The binder in this study covers a surface of cytochrome c from Spartinivicinus where a helix bearing a tryptophan and lysines meets a proline-containing loop. It is a 75-residue minibinder that lays its first and fourth helices across this patch. All structures and outcomes here come from computer models, and none has been measured in the lab.

Target sequence: MNKLYFTICTLAACTTTQSSLAEDFSNTIKQRQQTFKAIEAFIDDFEKPISNIEWEIINKKISELAKLTHQLPELFPPGSSEDSKSKEKIWDSKQDFNHRLAELNNAFNNMQQASLEKKWQLLTENYKIAKNSCNSCHRKYRSLW

Starting binder: SPAEEKRAKLLEQGPRMAYIILGEEDPDFSEDNPESRAEAVRIVEEFMAEHPEEAENDLEKAEGLFLQRLFRLAQ

The predicted pose of the binder on its target:
Amino acid sequence: MNKLYFTICTLAACTTTQSSLAEDFSNTIKQRQQTFKAIEAFIDDFEKPISNIEWEIINKKISELAKLTHQLPELFPPGSSEDSKSKEKIWDSKQDFNHRLAELNNAFNNMQQASLEKKWQLLTENYKIAKNSCNSCHRKYRSLW
Amino acid sequence: SPAEEKRAKLLEQGPRMAYIILGEEDPDFSEDNPESRAEAVRIVEEFMAEHPEEAENDLEKAEGLFLQRLFRLAQ
């Protein structure tokens, strides 16, 4: 069955394309899962005792998360659901999901700025915003796995 | 004096950090609650007594150490 689809790949030579979209979703799914794990690890680590208060290290971690969360909405293209209909809820509410990711990214951008200014209160305020965005998204979409 | 200014700044900003961190675990712990405001000030004053050098001379480090204390209190 699947072995007979070699002809599609050879015929697609005429189309230039693009069959790759379905096959590339496994890498996209892996990348978004890794991004969420990185965000969760940061939140868990940030609340642990800070033995050395080094703004350069904190800024580097936050800058990386700001970049990852900026890219995150692009890691949910149509048709990239893994399985189960509970995961389809993201795509049924993609505009809301993207808005929540943008709120999280904005919180990390504000945390990055606070770290450059060495303002712990401002960092703490935006950390709460980031954590609340994570918790809200987990409550609505977490049952997707 | 510069030391008094740093301590005053910590007494201004520390309670706000406390409402954020401790208010997550206890929603009634908030700036609107007079008991919470009094407790937040007591927590800052206790921290400054335990960390006088930072509270007087290094506000950035003092606020970072104070945040660590808040995370421990929230546990």

Each mutant is built on the working design, the best binder so far.

## Mutant 1: Q13Y, E63Q, Q68R

Binder Q13 touches target Q121, E63 lies against target W120, and Q68 meets the target loop at P49 and I50, hydrogen-bonding to the I50 backbone. Do Q13Y, E63Q and Q68R leave the target bound more firmly?

Prediction: No, far less firmly. The model cannot place this mutant reliably, and no single mutation can be blamed.

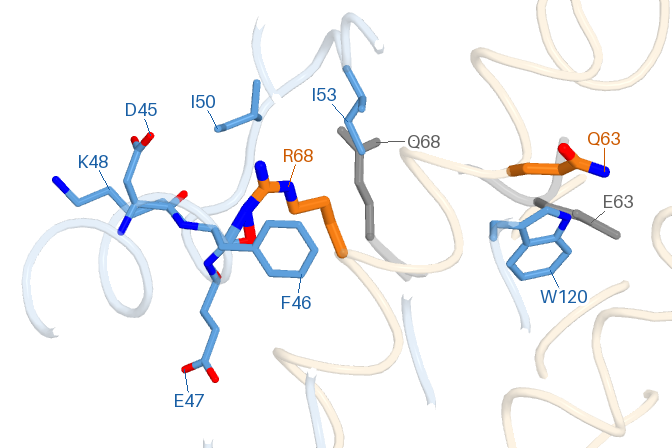
Q68R and E63Q near target I50, I53 and W120, with old side chains gray, new ones orange and target residues blue. In every panel, a dashed line is a polar contact in that particular model; only those that persist from model to model count as bonds in the text.

## Mutant 2: R16W

In the binder's first helix, R16 rests against target Q121. Would R16W strengthen the grip?

Prediction: No, it weakens the grip greatly, leaving no dependable pose. A flexible, charged arginine probably suits this polar spot better than a rigid, bulky ring.

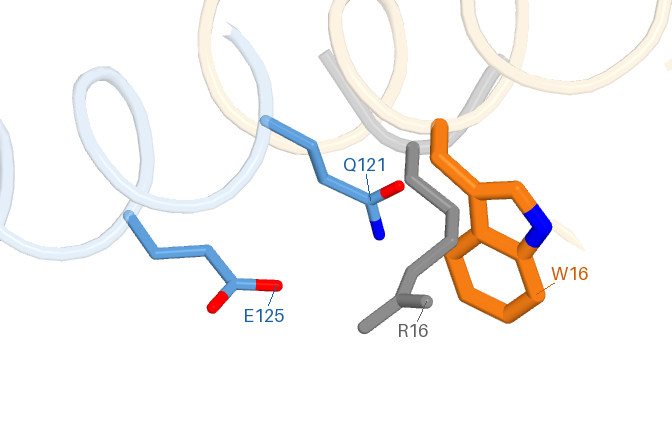
R16W beside target Q121 and E125.

## Mutant 3: E60K, K61R, F71M, Q75R

Binder E60 touches target K118 and makes a backbone hydrogen bond with W120, while F71 sits against target F46 and E47. K61 has no lasting contact, and Q75 grazes E47. Does the E60K, K61R, F71M, Q75R mutant bind more tightly?

Prediction: No, far less tightly. Its placement is uncertain. Putting a positive charge beside K118 and losing the ring against F46 are both plausible causes.

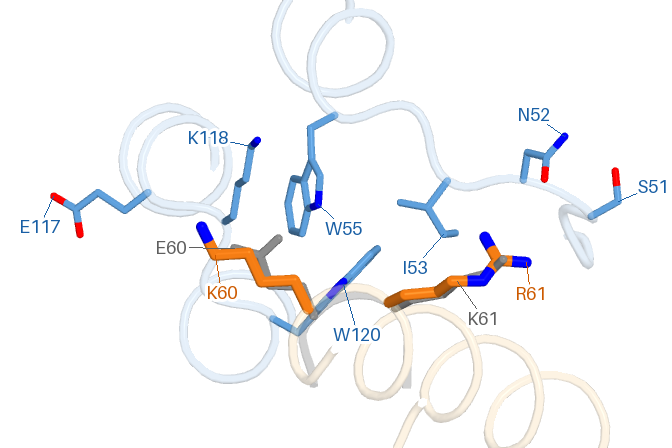
E60K and K61R near target I53, W55, K118 and W120.

## Mutant 4: M17L, E24G, E60A, Q75D

Binder M17 contacts target Q121, and E24 forms a salt bridge with target K131 despite the like-charged E47 nearby. E60 meets K118 and W120, and Q75 brushes E47. Is the target held more firmly with M17L, E24G, E60A and Q75D?

Prediction: No, much less firmly. No trustworthy pose emerges. Stripping away acids that face target lysines may contribute.

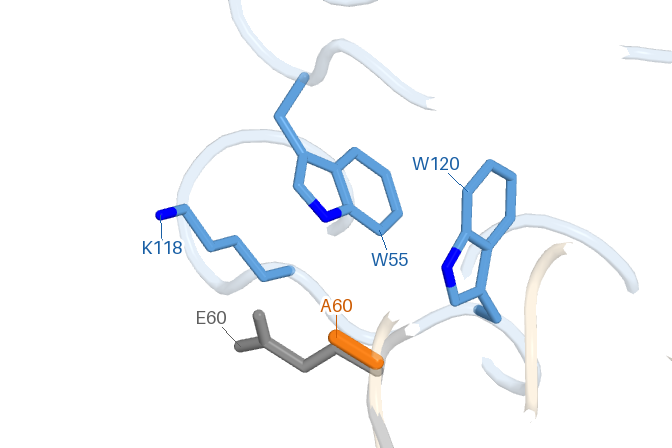
E60A near target W55, K118 and W120, with the mutant overlaid on the earlier design's pose.

## Mutant 5: L67F

In the fourth helix, binder L67 nestles against target W120. Would L67F improve the grip?

Prediction: No, the grip is far weaker, and the model finds no convincing fit. Both residues are hydrophobic, so the trouble is probably the ring's size or shape.

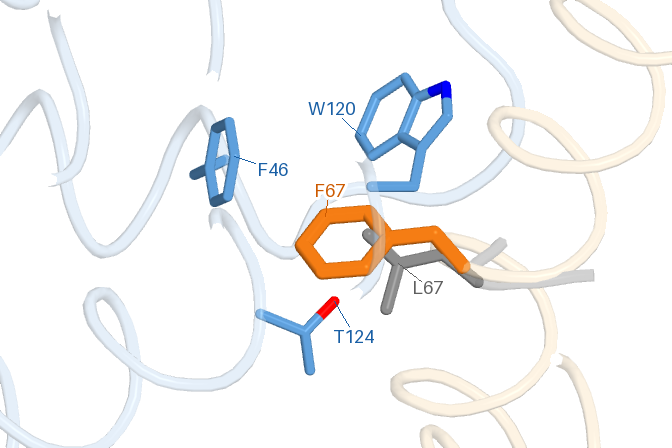
L67F among target F46, W120 and T124.

## Mutant 6: Q13L

Binder Q13 leans on target Q121. Does the Q13L mutant bind more tightly?

Prediction: No, about as tightly. Leucine keeps the Q121 contact, suggesting that glutamine's amide is dispensable here. The mutation is not kept.

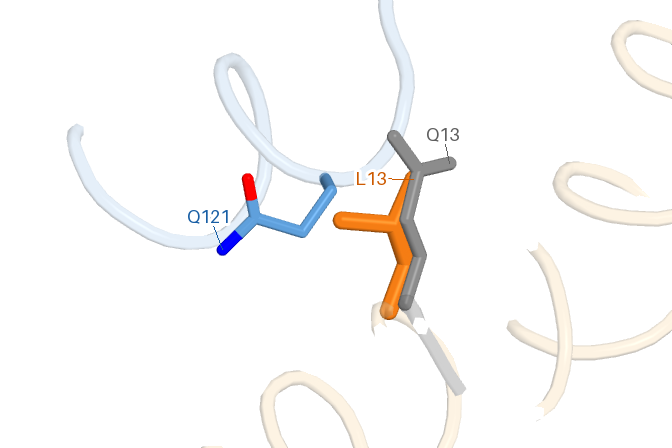
Q13L beside target Q121.

## Mutant 7: R16N, E60L, L65P

Binder R16 meets target Q121, E60 meets K118 and W120, and L65 only skims target I53. Do R16N, E60L and L65P give a firmer hold?

Prediction: No, a far looser one, with no reliable pose. Proline may disrupt the fourth helix, though the changes at 16 and 60 could matter as much.

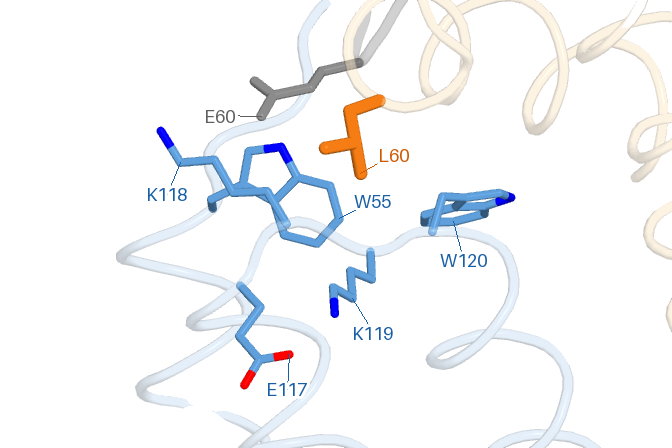
E60L near target W55, K118 and W120.

## Mutant 8: M17R, F71Y, Q75R

Binder M17 touches target Q121, F71 covers F46 and E47, and Q75 just reaches E47. Would M17R, F71Y and Q75R strengthen the grip?

Prediction: No, they weaken it sharply. The pose is unresolved. Adding charge at 17 and a hydroxyl at 71 may spoil hydrophobic packing.

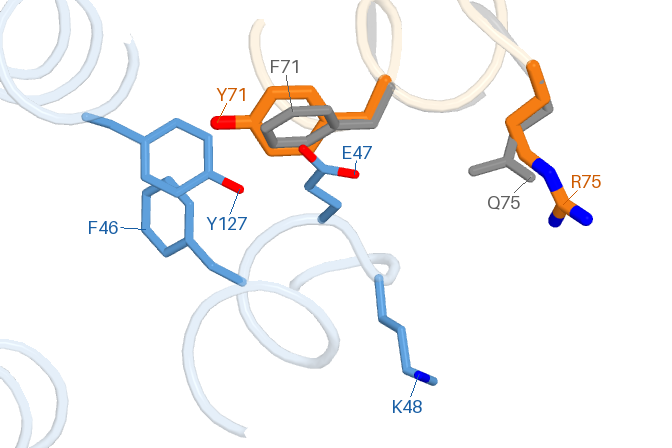
F71Y and Q75R near target F46 and E47, with the mutant overlaid on the earlier design's pose.

## Mutant 9: R16L, E24K, E60R, E63K

Binder R16 contacts target Q121, while the acids E24, E60 and E63 face target K131, K118 and W120 respectively. Does the R16L, E24K, E60R, E63K mutant bind more tightly?

Prediction: No, far less tightly. The model settles on no clear arrangement. Turning acids into bases opposite a lysine-rich surface probably brings repulsion.

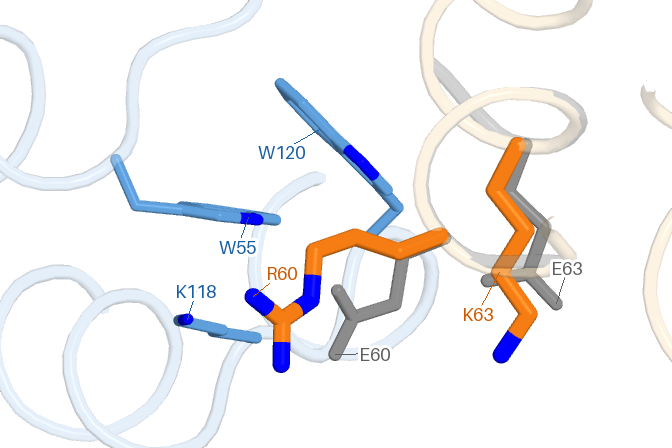
E60R and E63K near target W55, K118 and W120, with the mutant overlaid on the earlier design's pose.

## Mutant 10: E24D

Binder E24 pairs with target K131 and lies close to E47. Does E24D leave the target bound more firmly?

Prediction: Yes, more firmly. Aspartate forms salt bridges with both K128 and K131, though E47 remains close, and binder M17 gains contact with W120. The shorter side chain seems to position the same charge better between the lysines. E24D joins the working design.

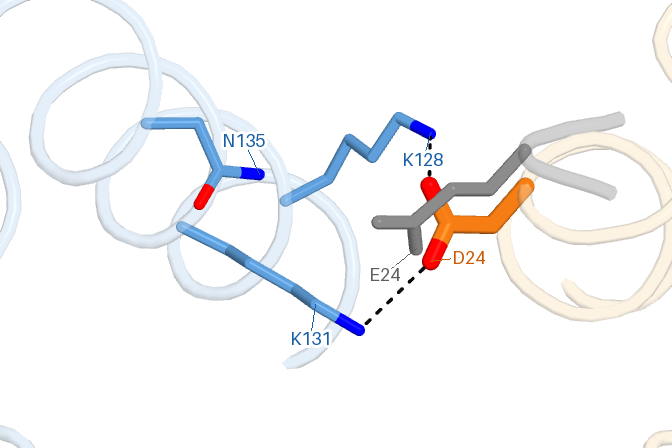
E24D near target K128, K131 and N135.

## Mutant 11: P15T, Q68R, R72K

Binder P15 has no lasting target contact. In the working design, Q68 touches target P49 and I53, and R72 touches P49. Would P15T, Q68R and R72K strengthen the grip?

Prediction: Yes, they strengthen it. R68 lies against I53, K72 keeps P49, and binder M17 now reaches T124. T15 stays off the target, but removing a proline may steady the first helix. The credit cannot be divided, and all three are carried forward. Q68R also appeared in mutant 1, so its context evidently matters.

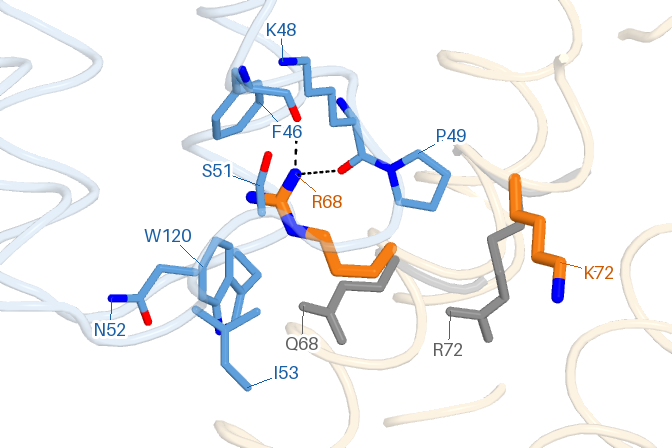
Q68R and R72K near target P49, S51 and I53.

## Mutant 12: Q13I, R68T, F71Y, Q75R

Binder Q13 contacts target Q121, R68 contacts I53, and F71 contacts F46 and E47, while Q75 has no regular partner. Does the Q13I, R68T, F71Y, Q75R mutant bind more tightly?

Prediction: No, far less tightly. I13 hardly reaches Q121, T68 meets P49 instead, Y71 keeps its neighbours, and R75 finds none. Binder K61 gains I53 and L67 gains T124, but M17 loses T124 and D24 loses its salt bridge to K131. This suggests an unfavorable shift of the binder.

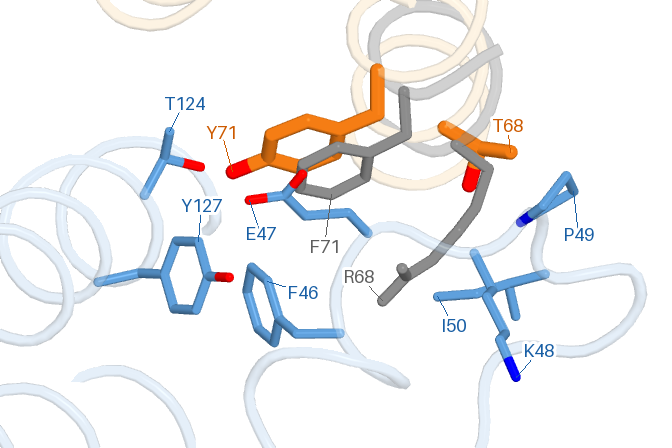
F71Y and R68T near target F46, E47 and P49.

## Mutant 13: G64M, R68L, Q75Y

Binder G64 lightly touches target I53 and W120, R68 rests on I53, and Q75 has no stable contact. Is the target held more firmly with G64M, R68L and Q75Y?

Prediction: No, much less firmly, and the pose is uncertain. Methionine may need more room than glycine's close approach allows, though it is not tried alone.

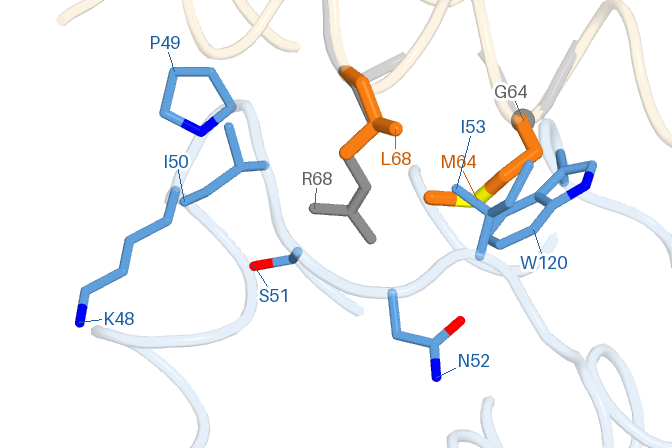
R68L and G64M near target P49, I53 and W120, with the mutant overlaid on the earlier design's pose.

## Mutant 14: Q13L, I20V, K61Y, Q75M

Binder Q13 meets target Q121, and I20 sits among T124, E125 and K128. Neither K61 nor Q75 has a consistent partner. Would Q13L, I20V, K61Y and Q75M improve the grip?

Prediction: No, they weaken it greatly, with no credible pose. Q13L was neutral earlier, so suspicion falls on the others, perhaps on valine leaving a gap at 20.

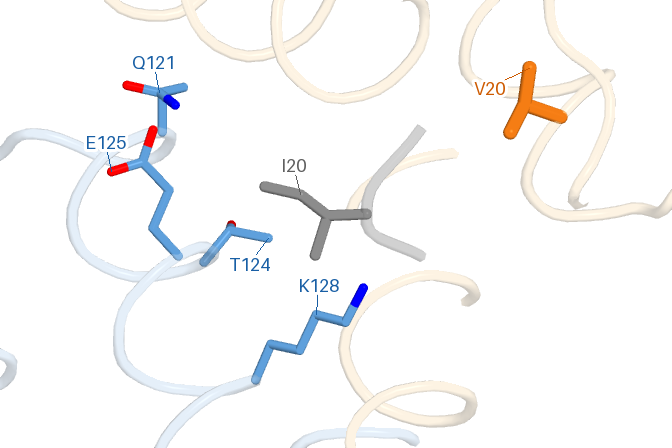
I20V near target T124, E125 and K128, with the mutant overlaid on the earlier design's pose.

## Mutant 15: L65R

Binder L65 makes no sustained target contact in the working design. Does the L65R mutant bind more tightly?

Prediction: No, less tightly. Arginine makes no sustained contact either, so the contacts do not explain the loss. Leucine may help support the binder's own fold.

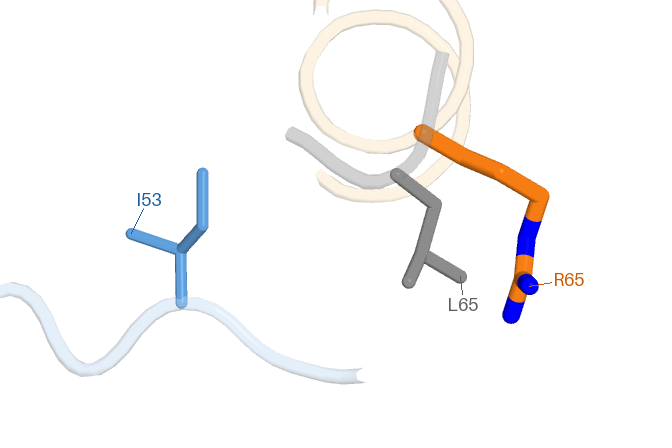
L65R near target I53.

## Mutant 16: Q13S, E63Q, K72R, Q75Y

Binder Q13 touches target Q121, E63 touches W120, and K72 touches P49, while Q75 remains unpaired. Do Q13S, E63Q, K72R and Q75Y leave the target bound more firmly?

Prediction: Yes, more firmly. S13 and Q63 keep their partners, and the restored R72 only grazes P49. Y75 lies against E47 and hydrogen-bonds to K131, and binder E60 gains a hydrogen bond to W120. Tyrosine's ring and hydroxyl plausibly extend the interface, but Q75Y was also in mutant 13 and cannot take sole credit. All four are kept.

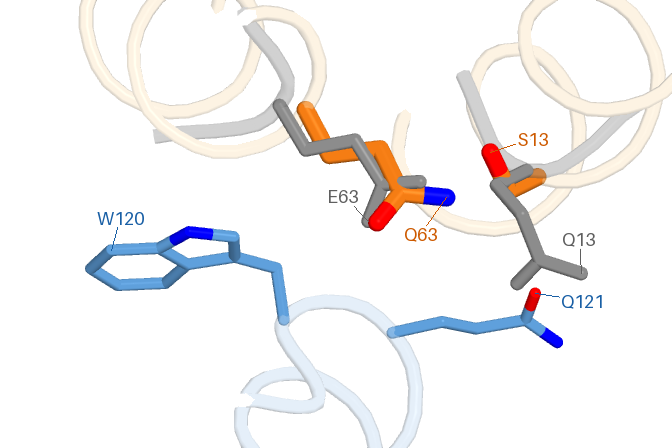
E63Q and Q13S beside target W120 and Q121.

## Mutant 17: S13T, R16F, L65F, F71E

Binder S13 and R16 both contact target Q121, F71 lies on F46 and E47, and L65 has no firm partner. Would S13T, R16F, L65F and F71E strengthen the grip?

Prediction: No, they weaken it severely, leaving no reliable placement. R16F echoes R16W, and F71E puts an acid by E47, so either could contribute.

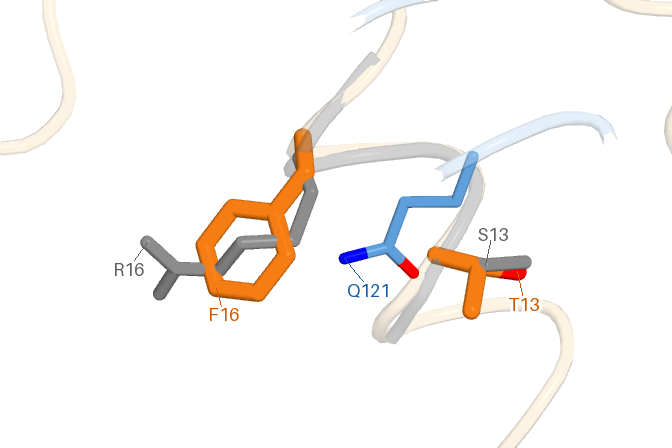
R16F and S13T beside target Q121, with the mutant overlaid on the earlier design's pose.

## What this target wants

The best design is mutant 16, which has a confidently modelled interface and is predicted to bind far better than the start. It carries Q13S, P15T, E24D, E63Q, Q68R and Q75Y.

Final binder: SPAEEKRAKLLESGTRMAYIILGDEDPDFSEDNPESRAEAVRIVEEFMAEHPEEAENDLEKAQGLFLRRLFRLAY

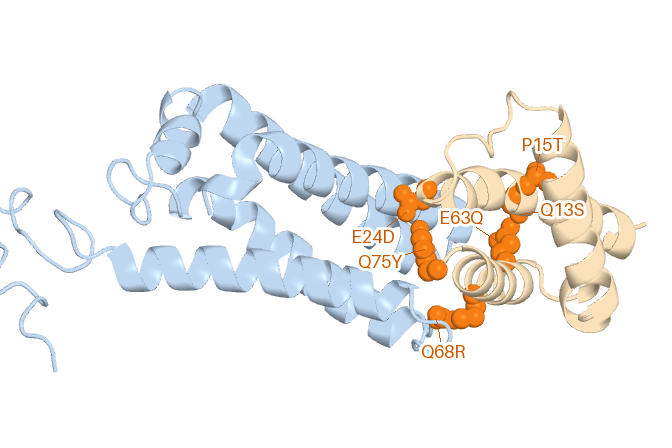
The final complex, with the target pale blue, the binder pale orange and side chains that differ from the start as orange spheres.

The predictions favor hydrophobic side chains at the heart of the interface: binder M17, I20 and I21 around target T124, L67 against W120, and F71 against F46. Of these, only L67 is changed alone, and it prefers leucine to phenylalanine.

Around them, the models favor acids facing target lysines, with D24 bridging K128 and K131, and E60 beside K118, hydrogen-bonding to W55 and W120. Arginine suits position 16, while position 13 is more forgiving. The best combination also has Q63 against W120, R68 touching P49 and hydrogen-bonding to the S51 backbone, and Y75 reaching E47 and K131.

The clearest things to avoid are tryptophan at 16, phenylalanine at 67 and arginine at 65. On the weaker evidence of combined mutations, the predictions also argue against losing the acids at 24 and 60, replacing F71, or adding bulk at 64.